One tryptophan stands out on this target, a bacterial protein N-acetyltransferase of the RimJ/RimL family: it sits in a strand, and the minibinder gathers its N-terminal leucines around it. Every structure and effect described here is predicted, and none comes from a binding measurement.

Target sequence: MGDLLTREQSDASVARFQAEFDRRGYGWWAVEVEATGEFVGFAGLDEVDEYMPFTGVEIGWRLARSAWGQGYATEAALTVLAHGFDTLELPEILAVTTATNLRSQAVMRRIGMTRDPAEDFDDPTEPEGPLRPNVLYRVARSTRI

Starting binder: MTLTSGYGIRLVDLGDHKEEVYEALNEMLRAYLSGEFDDDDDDDDDDDENSMSFFRFFRRYVLE

Co-folded model of the target and the binder:
Amino acid sequence: MGDLLTREQSDASVARFQAEFDRRGYGWWAVEVEATGEFVGFAGLDEVDEYMPFTGVEIGWRLARSAWGQGYATEAALTVLAHGFDTLELPEILAVTTATNLRSQAVMRRIGMTRDPAEDFDDPTEPEGPLRPNVLYRVARSTRI
Amino acid sequence: MTLTSGYGIRLVDLGDHKEEVYEALNEMLRAYLSGEFDDDDDDDDDDDENSMSFFRFFRRYVLE
């Protein structure tokens, strides 16, 4: 894994993502601008990794820099939350980020998630440094905005 | 499956955008292999800061 993906490797990864999505009933979507059909990134739900000190389903997103500043991450995240709560009937959804990623935390709060400082944790896969301290946000189906 | 916000975006199958997905995954991989992460500061409330959740997913399914 020291080289960029070939198109064939990327397509195989997409097929794997789709299979996981079909198996679990959730996964990652492409985020598309409605008016133009433009792809601008990813949003979705995933199982929390086994090495984390908590379990559950987490929400995430990643958008192209060129698409920032339009409200797309917030809109995509709210759409994913609604699906997770209303269609999948998940009791709770989590979000995780570094303690220093203040912009991501602002999005988490904007979509109705809250943090308990007692649940702050170190990411066991990160070396000592600024990315190791992490925070956990939660939103329950019963308390969502 | 397709989810619509009823506003500015919709969520569609990754297979609908395979070329763009290929480019986005390699952009992330390139940044990861170089040890470089773009952490540009942006004060806009609607700024779409990328969550760490997708990065961990990327590690699991693309790098592993």

That tryptophan is target Trp29. The binder's short strand pairs with the target backbone around Ala30 and Glu32, and its first helix lies against target Phe39, Phe42 and the N-terminal segment. An acidic loop then leads past target Trp61 into the second helix. Each design adds swaps to the working design, meaning the best so far, which at first is the starting binder.

## Design 1: positions 1, 14 and 57

Met1Leu + Leu14Phe + Phe57Met leaves predicted affinity about the same. In the loop after the strand, Phe14 keeps the leucine's largely aromatic surroundings and adds target Val14. Leu1 trades packing on target His83 for Trp29, while Met57 in the second helix still meets target Phe17 and Trp28. These look like even hydrophobic exchanges, and none is kept.

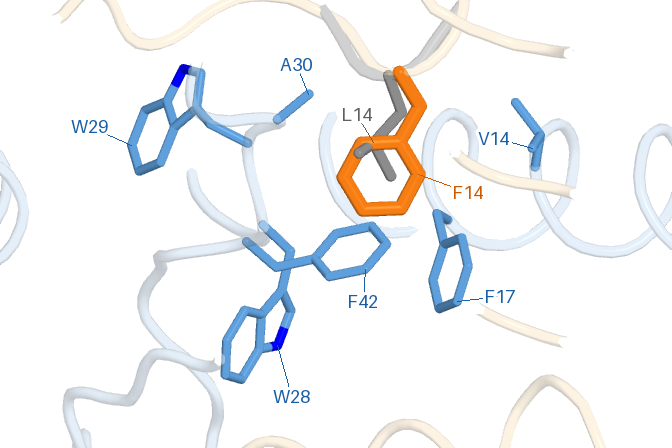
Leu14Phe among target Val14, Phe17, Trp28, Trp29 and Phe42, with the old side chain gray, the new one orange and target residues blue. These views use one predicted model apiece and draw its polar contacts as dashes; only those that persist from model to model count as bonds in the text.

## Design 2: positions 5 and 30

With Ser5Tyr + Arg30Trp, computed binding holds steady. Ser5 in the N-terminal loop only grazes the target, whereas tyrosine lies against target Leu78, Thr79 and Ala82. Binder Leu3 loses target Thr79, however, which may offset that. In the first helix, Trp30 meets target Leu4 just as arginine does. Neither swap stays.

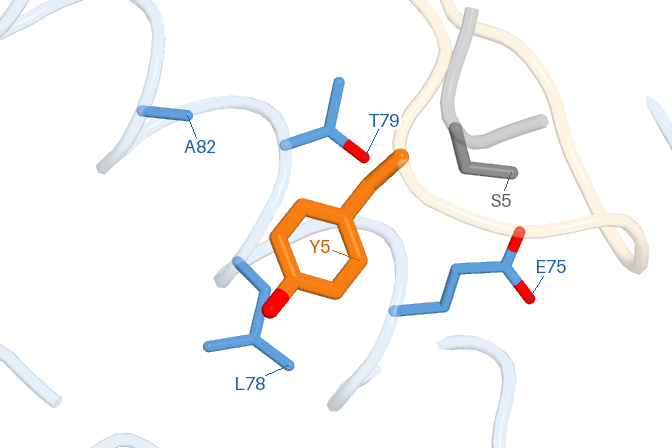
Ser5Tyr beside target Glu75, Leu78, Thr79 and Ala82.

## Design 3: positions 3 and 46

Leu3Ile + Asp46Glu brings no clear predicted change. Isoleucine covers the same target residues as leucine, Trp29, Thr79 and His83, suggesting that either branching pattern fits. In the acidic loop, Asp46 hardly reaches target Arg110 and Glu46 finds no lasting partner. The pair is set aside.

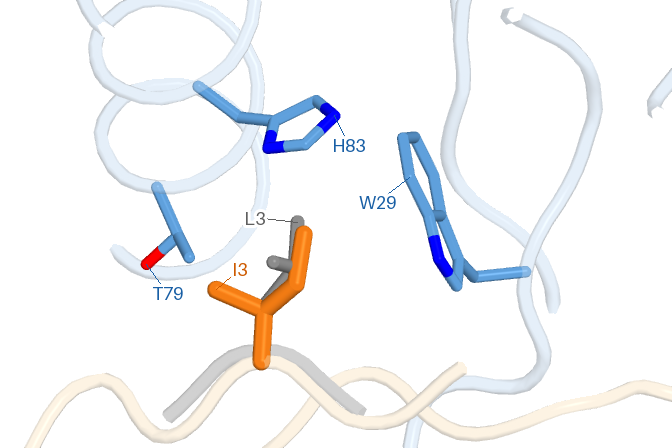
Leu3Ile against target Trp29, Thr79 and His83.

## Design 4: positions 13 and 59

Asp13Leu + Arg59Lys is expected to leave affinity much as it is. Leucine cannot make the loop aspartate's hydrogen bond to target Gln18, but the backbone of binder Gly15 picks one up. In the second helix, position 59 exchanges a hydrogen bond to target Tyr51 for a salt bridge with target Glu126. The trades plausibly cancel, and neither is kept.

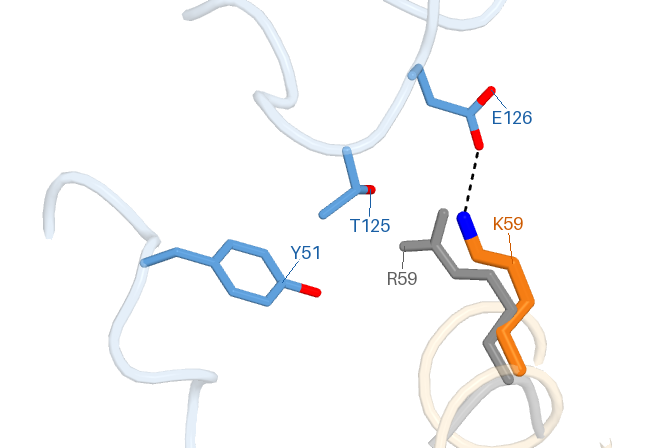
Arg59Lys near target Tyr51, Thr125 and Glu126.

## Design 5: positions 19 and 61

Predicted affinity stays level with Glu19Phe + Tyr61Leu. Phe19 in the first helix rests on target Arg7, which the glutamate only brushes. Leu61 in the second helix touches target Ser13 but gives up the tyrosine's contacts with Arg16, Phe17 and Glu20. Binder Arg60 now pairs with that glutamate, perhaps compensating. The working design is unchanged.

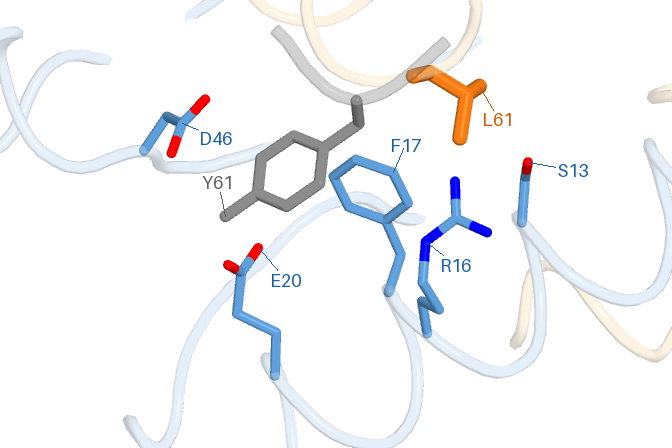
Tyr61Leu with target Ser13, Arg16, Phe17 and Glu20.

## Design 6: positions 3 and 54

Leu3Ser + Phe54Leu makes little difference to computed binding. The small, polar serine loses the patch around target Trp29. In the second helix, Leu54 keeps target Arg62 but no longer reaches the rings of Trp28 and Phe42. The contacts do not explain why so much lost packing is tolerated. Both swaps are dropped.

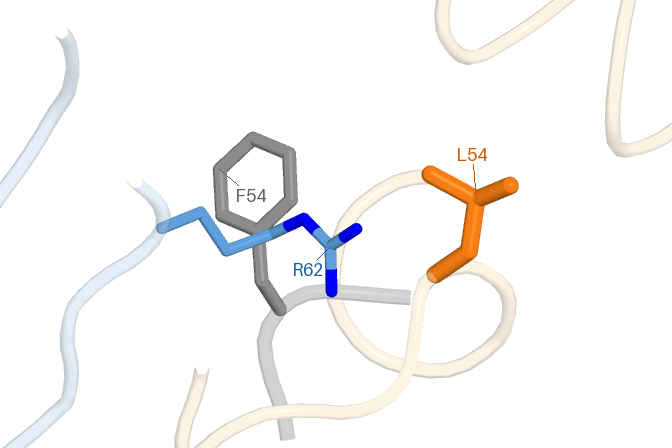
Phe54Leu beside target Arg62, with the old binder laid onto the new pose.

## Design 7: positions 40 and 56

Asp40Ile + Arg56Leu gives neither a predicted gain nor a loss. Loop residue 40 loses its salt bridge to target Arg65, and helix residue 56 loses those to target Asp49 and Glu58. Neither hydrophobic replacement makes close contact. Salt bridges compete with hydration, so these may be worth little overall. Nothing carries forward.

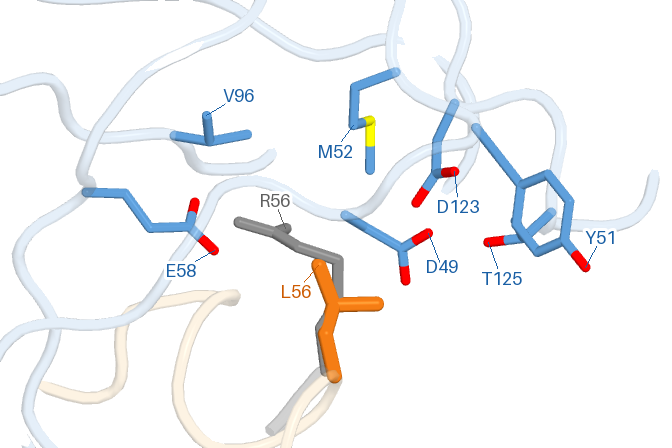
Arg56Leu near target Asp49, Met52, Glu58 and Asp123.

## Design 8: positions 11, 18 and 22

With Leu11Phe + Lys18Leu + Tyr22Phe, predicted affinity is essentially unchanged. On the strand, Phe11 occupies the leucine's site by target Trp29 and Val31 and extends to Val80, so there seems to be room for a ring. In the first helix, Leu18 settles against target Asp11 and Val14, and Phe22 keeps the tyrosine's contacts with target Thr6, Arg7 and Ser10. The swaps are not adopted.

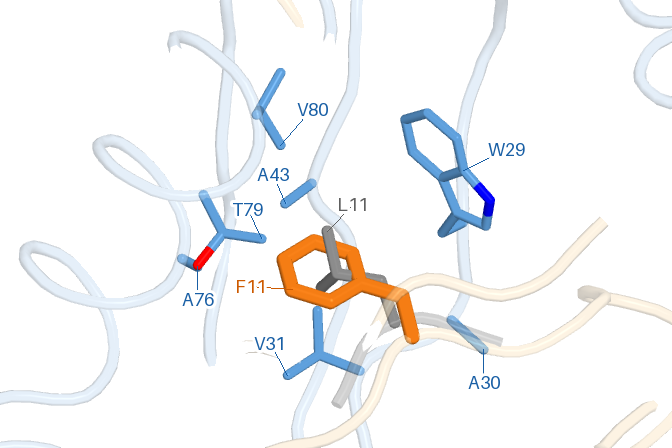
Leu11Phe among target Trp29, Val31, Ala76, Thr79 and Val80.

## Design 9: positions 48, 56 and 61

Asp48Phe + Arg56Tyr + Tyr61Leu leaves computed binding about where it is. Loop residue 48 loses its backbone hydrogen bond to target Trp68, and the new ring finds no stable seat. Tyr56 replaces the arginine's salt bridges with a hydrogen bond to target Asp123, while Leu61 lies against target Ser13 and Phe17. New bonds from binder Met52 and Ser53 to the target backbone may balance the losses. This set is also left behind.

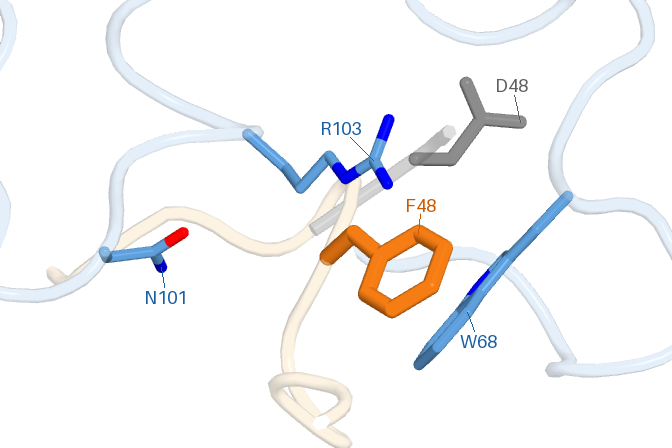
Asp48Phe near target Trp68, Asn101 and Arg103, with the old binder superimposed on the new pose.

## Design 10: positions 8 and 29

Gly8Met + Leu29Trp is predicted to be roughly neutral. Just before the strand, Met8 preserves the glycine's backbone bonds to target Glu34 and Glu75 and adds packing on Gly71 and Tyr72, so glycine appears dispensable here. In the first helix, Trp29 gains a hydrogen bond to the backbone of target Asp3 but loses target Leu5. The starting binder remains the working design.

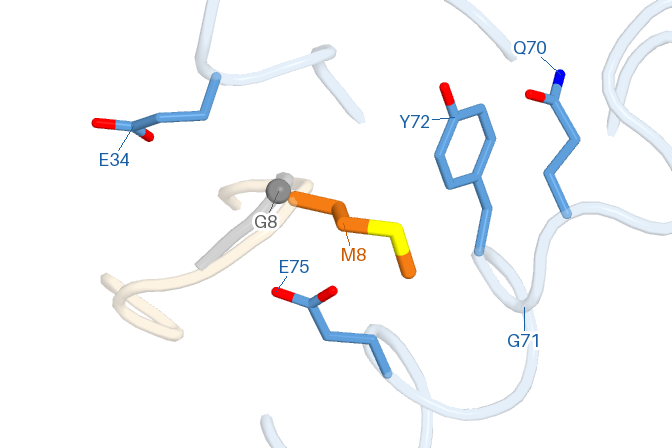
Gly8Met beside target Glu34, Gly71, Tyr72 and Glu75.

## Design 11: positions 9, 18 and 45

Ile9Leu + Lys18Arg + Asp45Pro is expected to enhance affinity. On the strand, Leu9 keeps target Val31, Tyr72, Glu75 and Ala76, and contacts Val33 in place of Glu32. Arg18 only skims target Asp11, and loop residue 45 has no consistent partner before or after.

Leucine may fit this mostly nonpolar site better, and proline may restrict the flexible acidic loop, but no swap is tested alone. All three enter the working design.

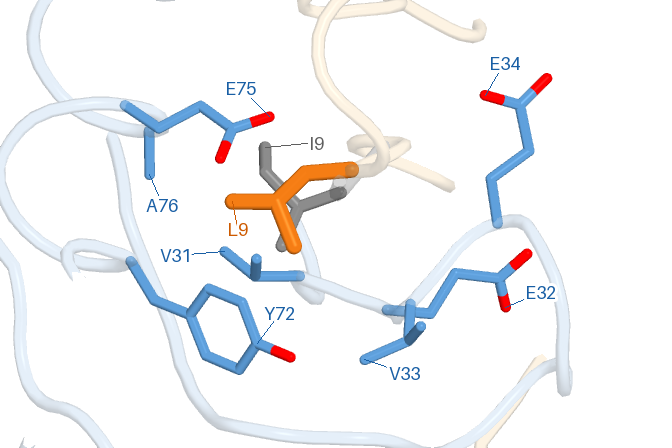
Ile9Leu among target Val31, Glu32, Val33, Tyr72, Glu75 and Ala76.

## Design 12: positions 4 and 33

Computed binding hardly moves with Thr4Lys + Leu33Arg. Loop residue 4 stays at the fringe of the interface. At the end of the first helix, Arg33 keeps the contact with target Gly2 and adds hydrogen bonds to the backbone of target Met1 and Asp3. Chain ends are often mobile, which may limit the value of such bonds. Neither swap is retained.

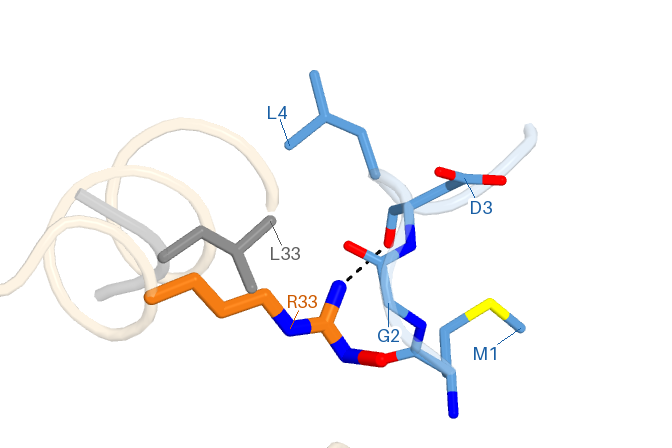
Leu33Arg beside target Met1, Gly2, Asp3 and Leu4.

## Design 13: positions 50 and 51

With Asn50Trp + Ser51Thr, predicted affinity increases. In the working design, these loop residues just ahead of the second helix make only glancing contact. Trp50 now packs against target Arg62 and Leu131, and its backbone hydrogen-bonds to target Thr97, Asn101 and Ser104. Thr51 sits on target Gly60 and Trp61 and pairs with the latter's backbone. Farther off, binder Tyr22 gains a hydrogen bond to the backbone of target Leu5.

A broad indole next to a strand-favoring threonine plausibly holds the loop against the target's strand, though their shares cannot be separated. Both join the working design.

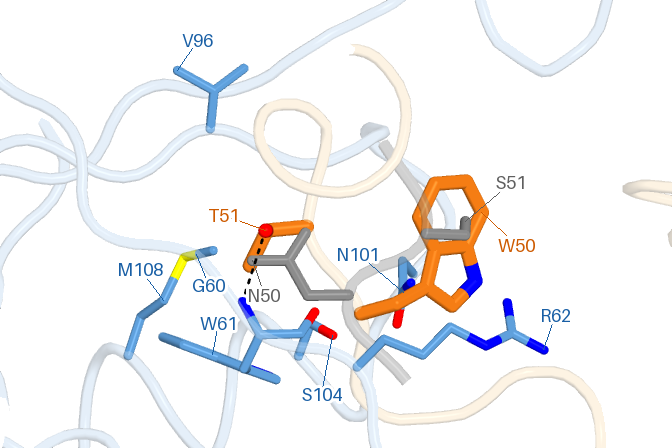
Asn50Trp + Ser51Thr with target Gly60, Trp61, Arg62, Asn101 and Ser104.

## Design 14: positions 22 and 57

Tyr22Phe + Phe57Met produces a predicted loss. Without its hydroxyl, residue 22 loses the hydrogen bond to target Leu5, along with its packing there. Met57 retains target Phe17 and Trp28 but not Phe42.

Each swap appears in an earlier neutral set, in designs 8 and 1 respectively, but the starting binder lacks these particular contacts. The cost may therefore arise only once they have formed. Either swap could be responsible, and both are rejected.

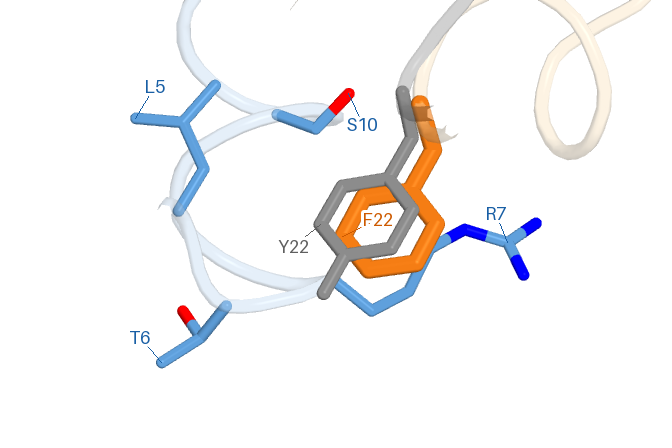
Tyr22Phe beside target Leu5, Thr6, Arg7 and Ser10.

## Design 15: positions 7 and 45

Tyr7Arg + Pro45Glu has no evident effect on predicted affinity. In the N-terminal loop, Arg7 leans on target Glu75 as tyrosine does, without forming a salt bridge. Residue 45 remains marginal, brushing target Asn101 instead of Arg103. That suggests the proline is not essential in this background. The working design keeps Tyr7 and Pro45.

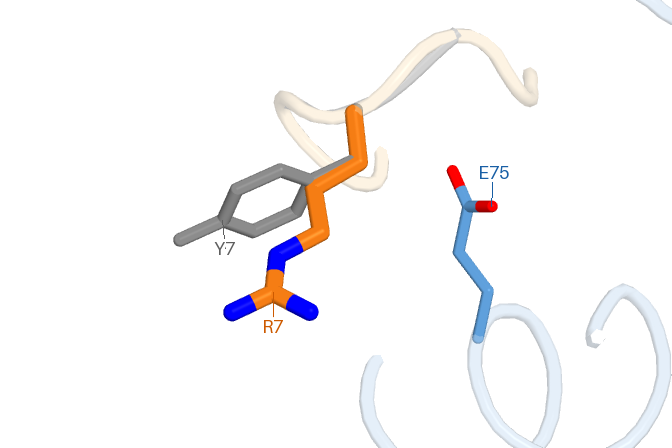
Tyr7Arg next to target Glu75.

## Design 16: positions 17, 28 and 49

With His17Val + Met28Thr + Glu49Val, computed binding goes down. His17, just before the first helix, hydrogen-bonds to target Glu32 and packs against Ala30 and Phe39, whereas the shorter, nonpolar valine scarcely reaches that surface. Helix residue 28 makes little contact either way. Loop residue 49 shifts from target Ala73 and Val107 to Leu63, Trp68 and Arg103.

Binder Arg10 also loses its salt bridge to target Glu34. Removing the histidine is a plausible cause, but the rearranged loop contacts could matter too. None of these swaps is kept.

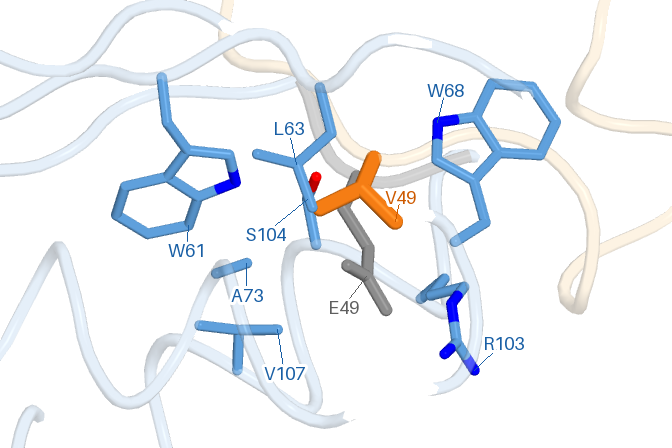
Glu49Val among target Leu63, Trp68, Ala73, Arg103 and Val107.

## What the predictions favor

The best overall is design 13, which carries Ile9Leu + Lys18Arg + Asp45Pro + Asn50Trp + Ser51Thr and shows a large predicted gain over the start.

Final binder: MTLTSGYGLRLVDLGDHREEVYEALNEMLRAYLSGEFDDDDDDDPDDDEWTMSFFRFFRRYVLE

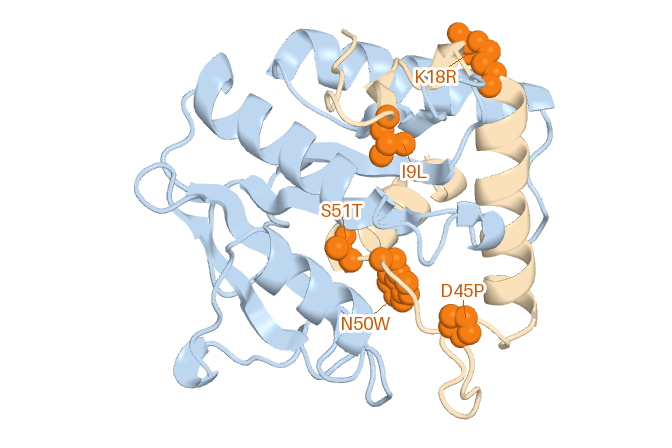
The whole final complex, with the target pale blue, the binder pale orange and side chains that differ from the start as orange spheres.

The predictions favor backbone pairing supported by close side-chain packing. The binder strand pairs with target Ala30 and Glu32 and needs hydrophobic side chains beside it, with leucine at 9 in the best design and leucine or phenylalanine fitting at 11. At target Trp61, the favored binder pair is a large aromatic residue and a branched one, Trp50 and Thr51.

Around those anchors, the models support keeping binder His17 and Tyr22, whose rings combine packing with a hydrogen bond, and Phe57, which reaches the target's aromatic cluster of Phe17, Trp28 and Phe42. This evidence all comes from grouped swaps. The combinations to avoid are Tyr22Phe + Phe57Met and His17Val + Met28Thr + Glu49Val. Extra bulk at the rim and reshuffled salt bridges bring little predicted benefit, even when they add contacts.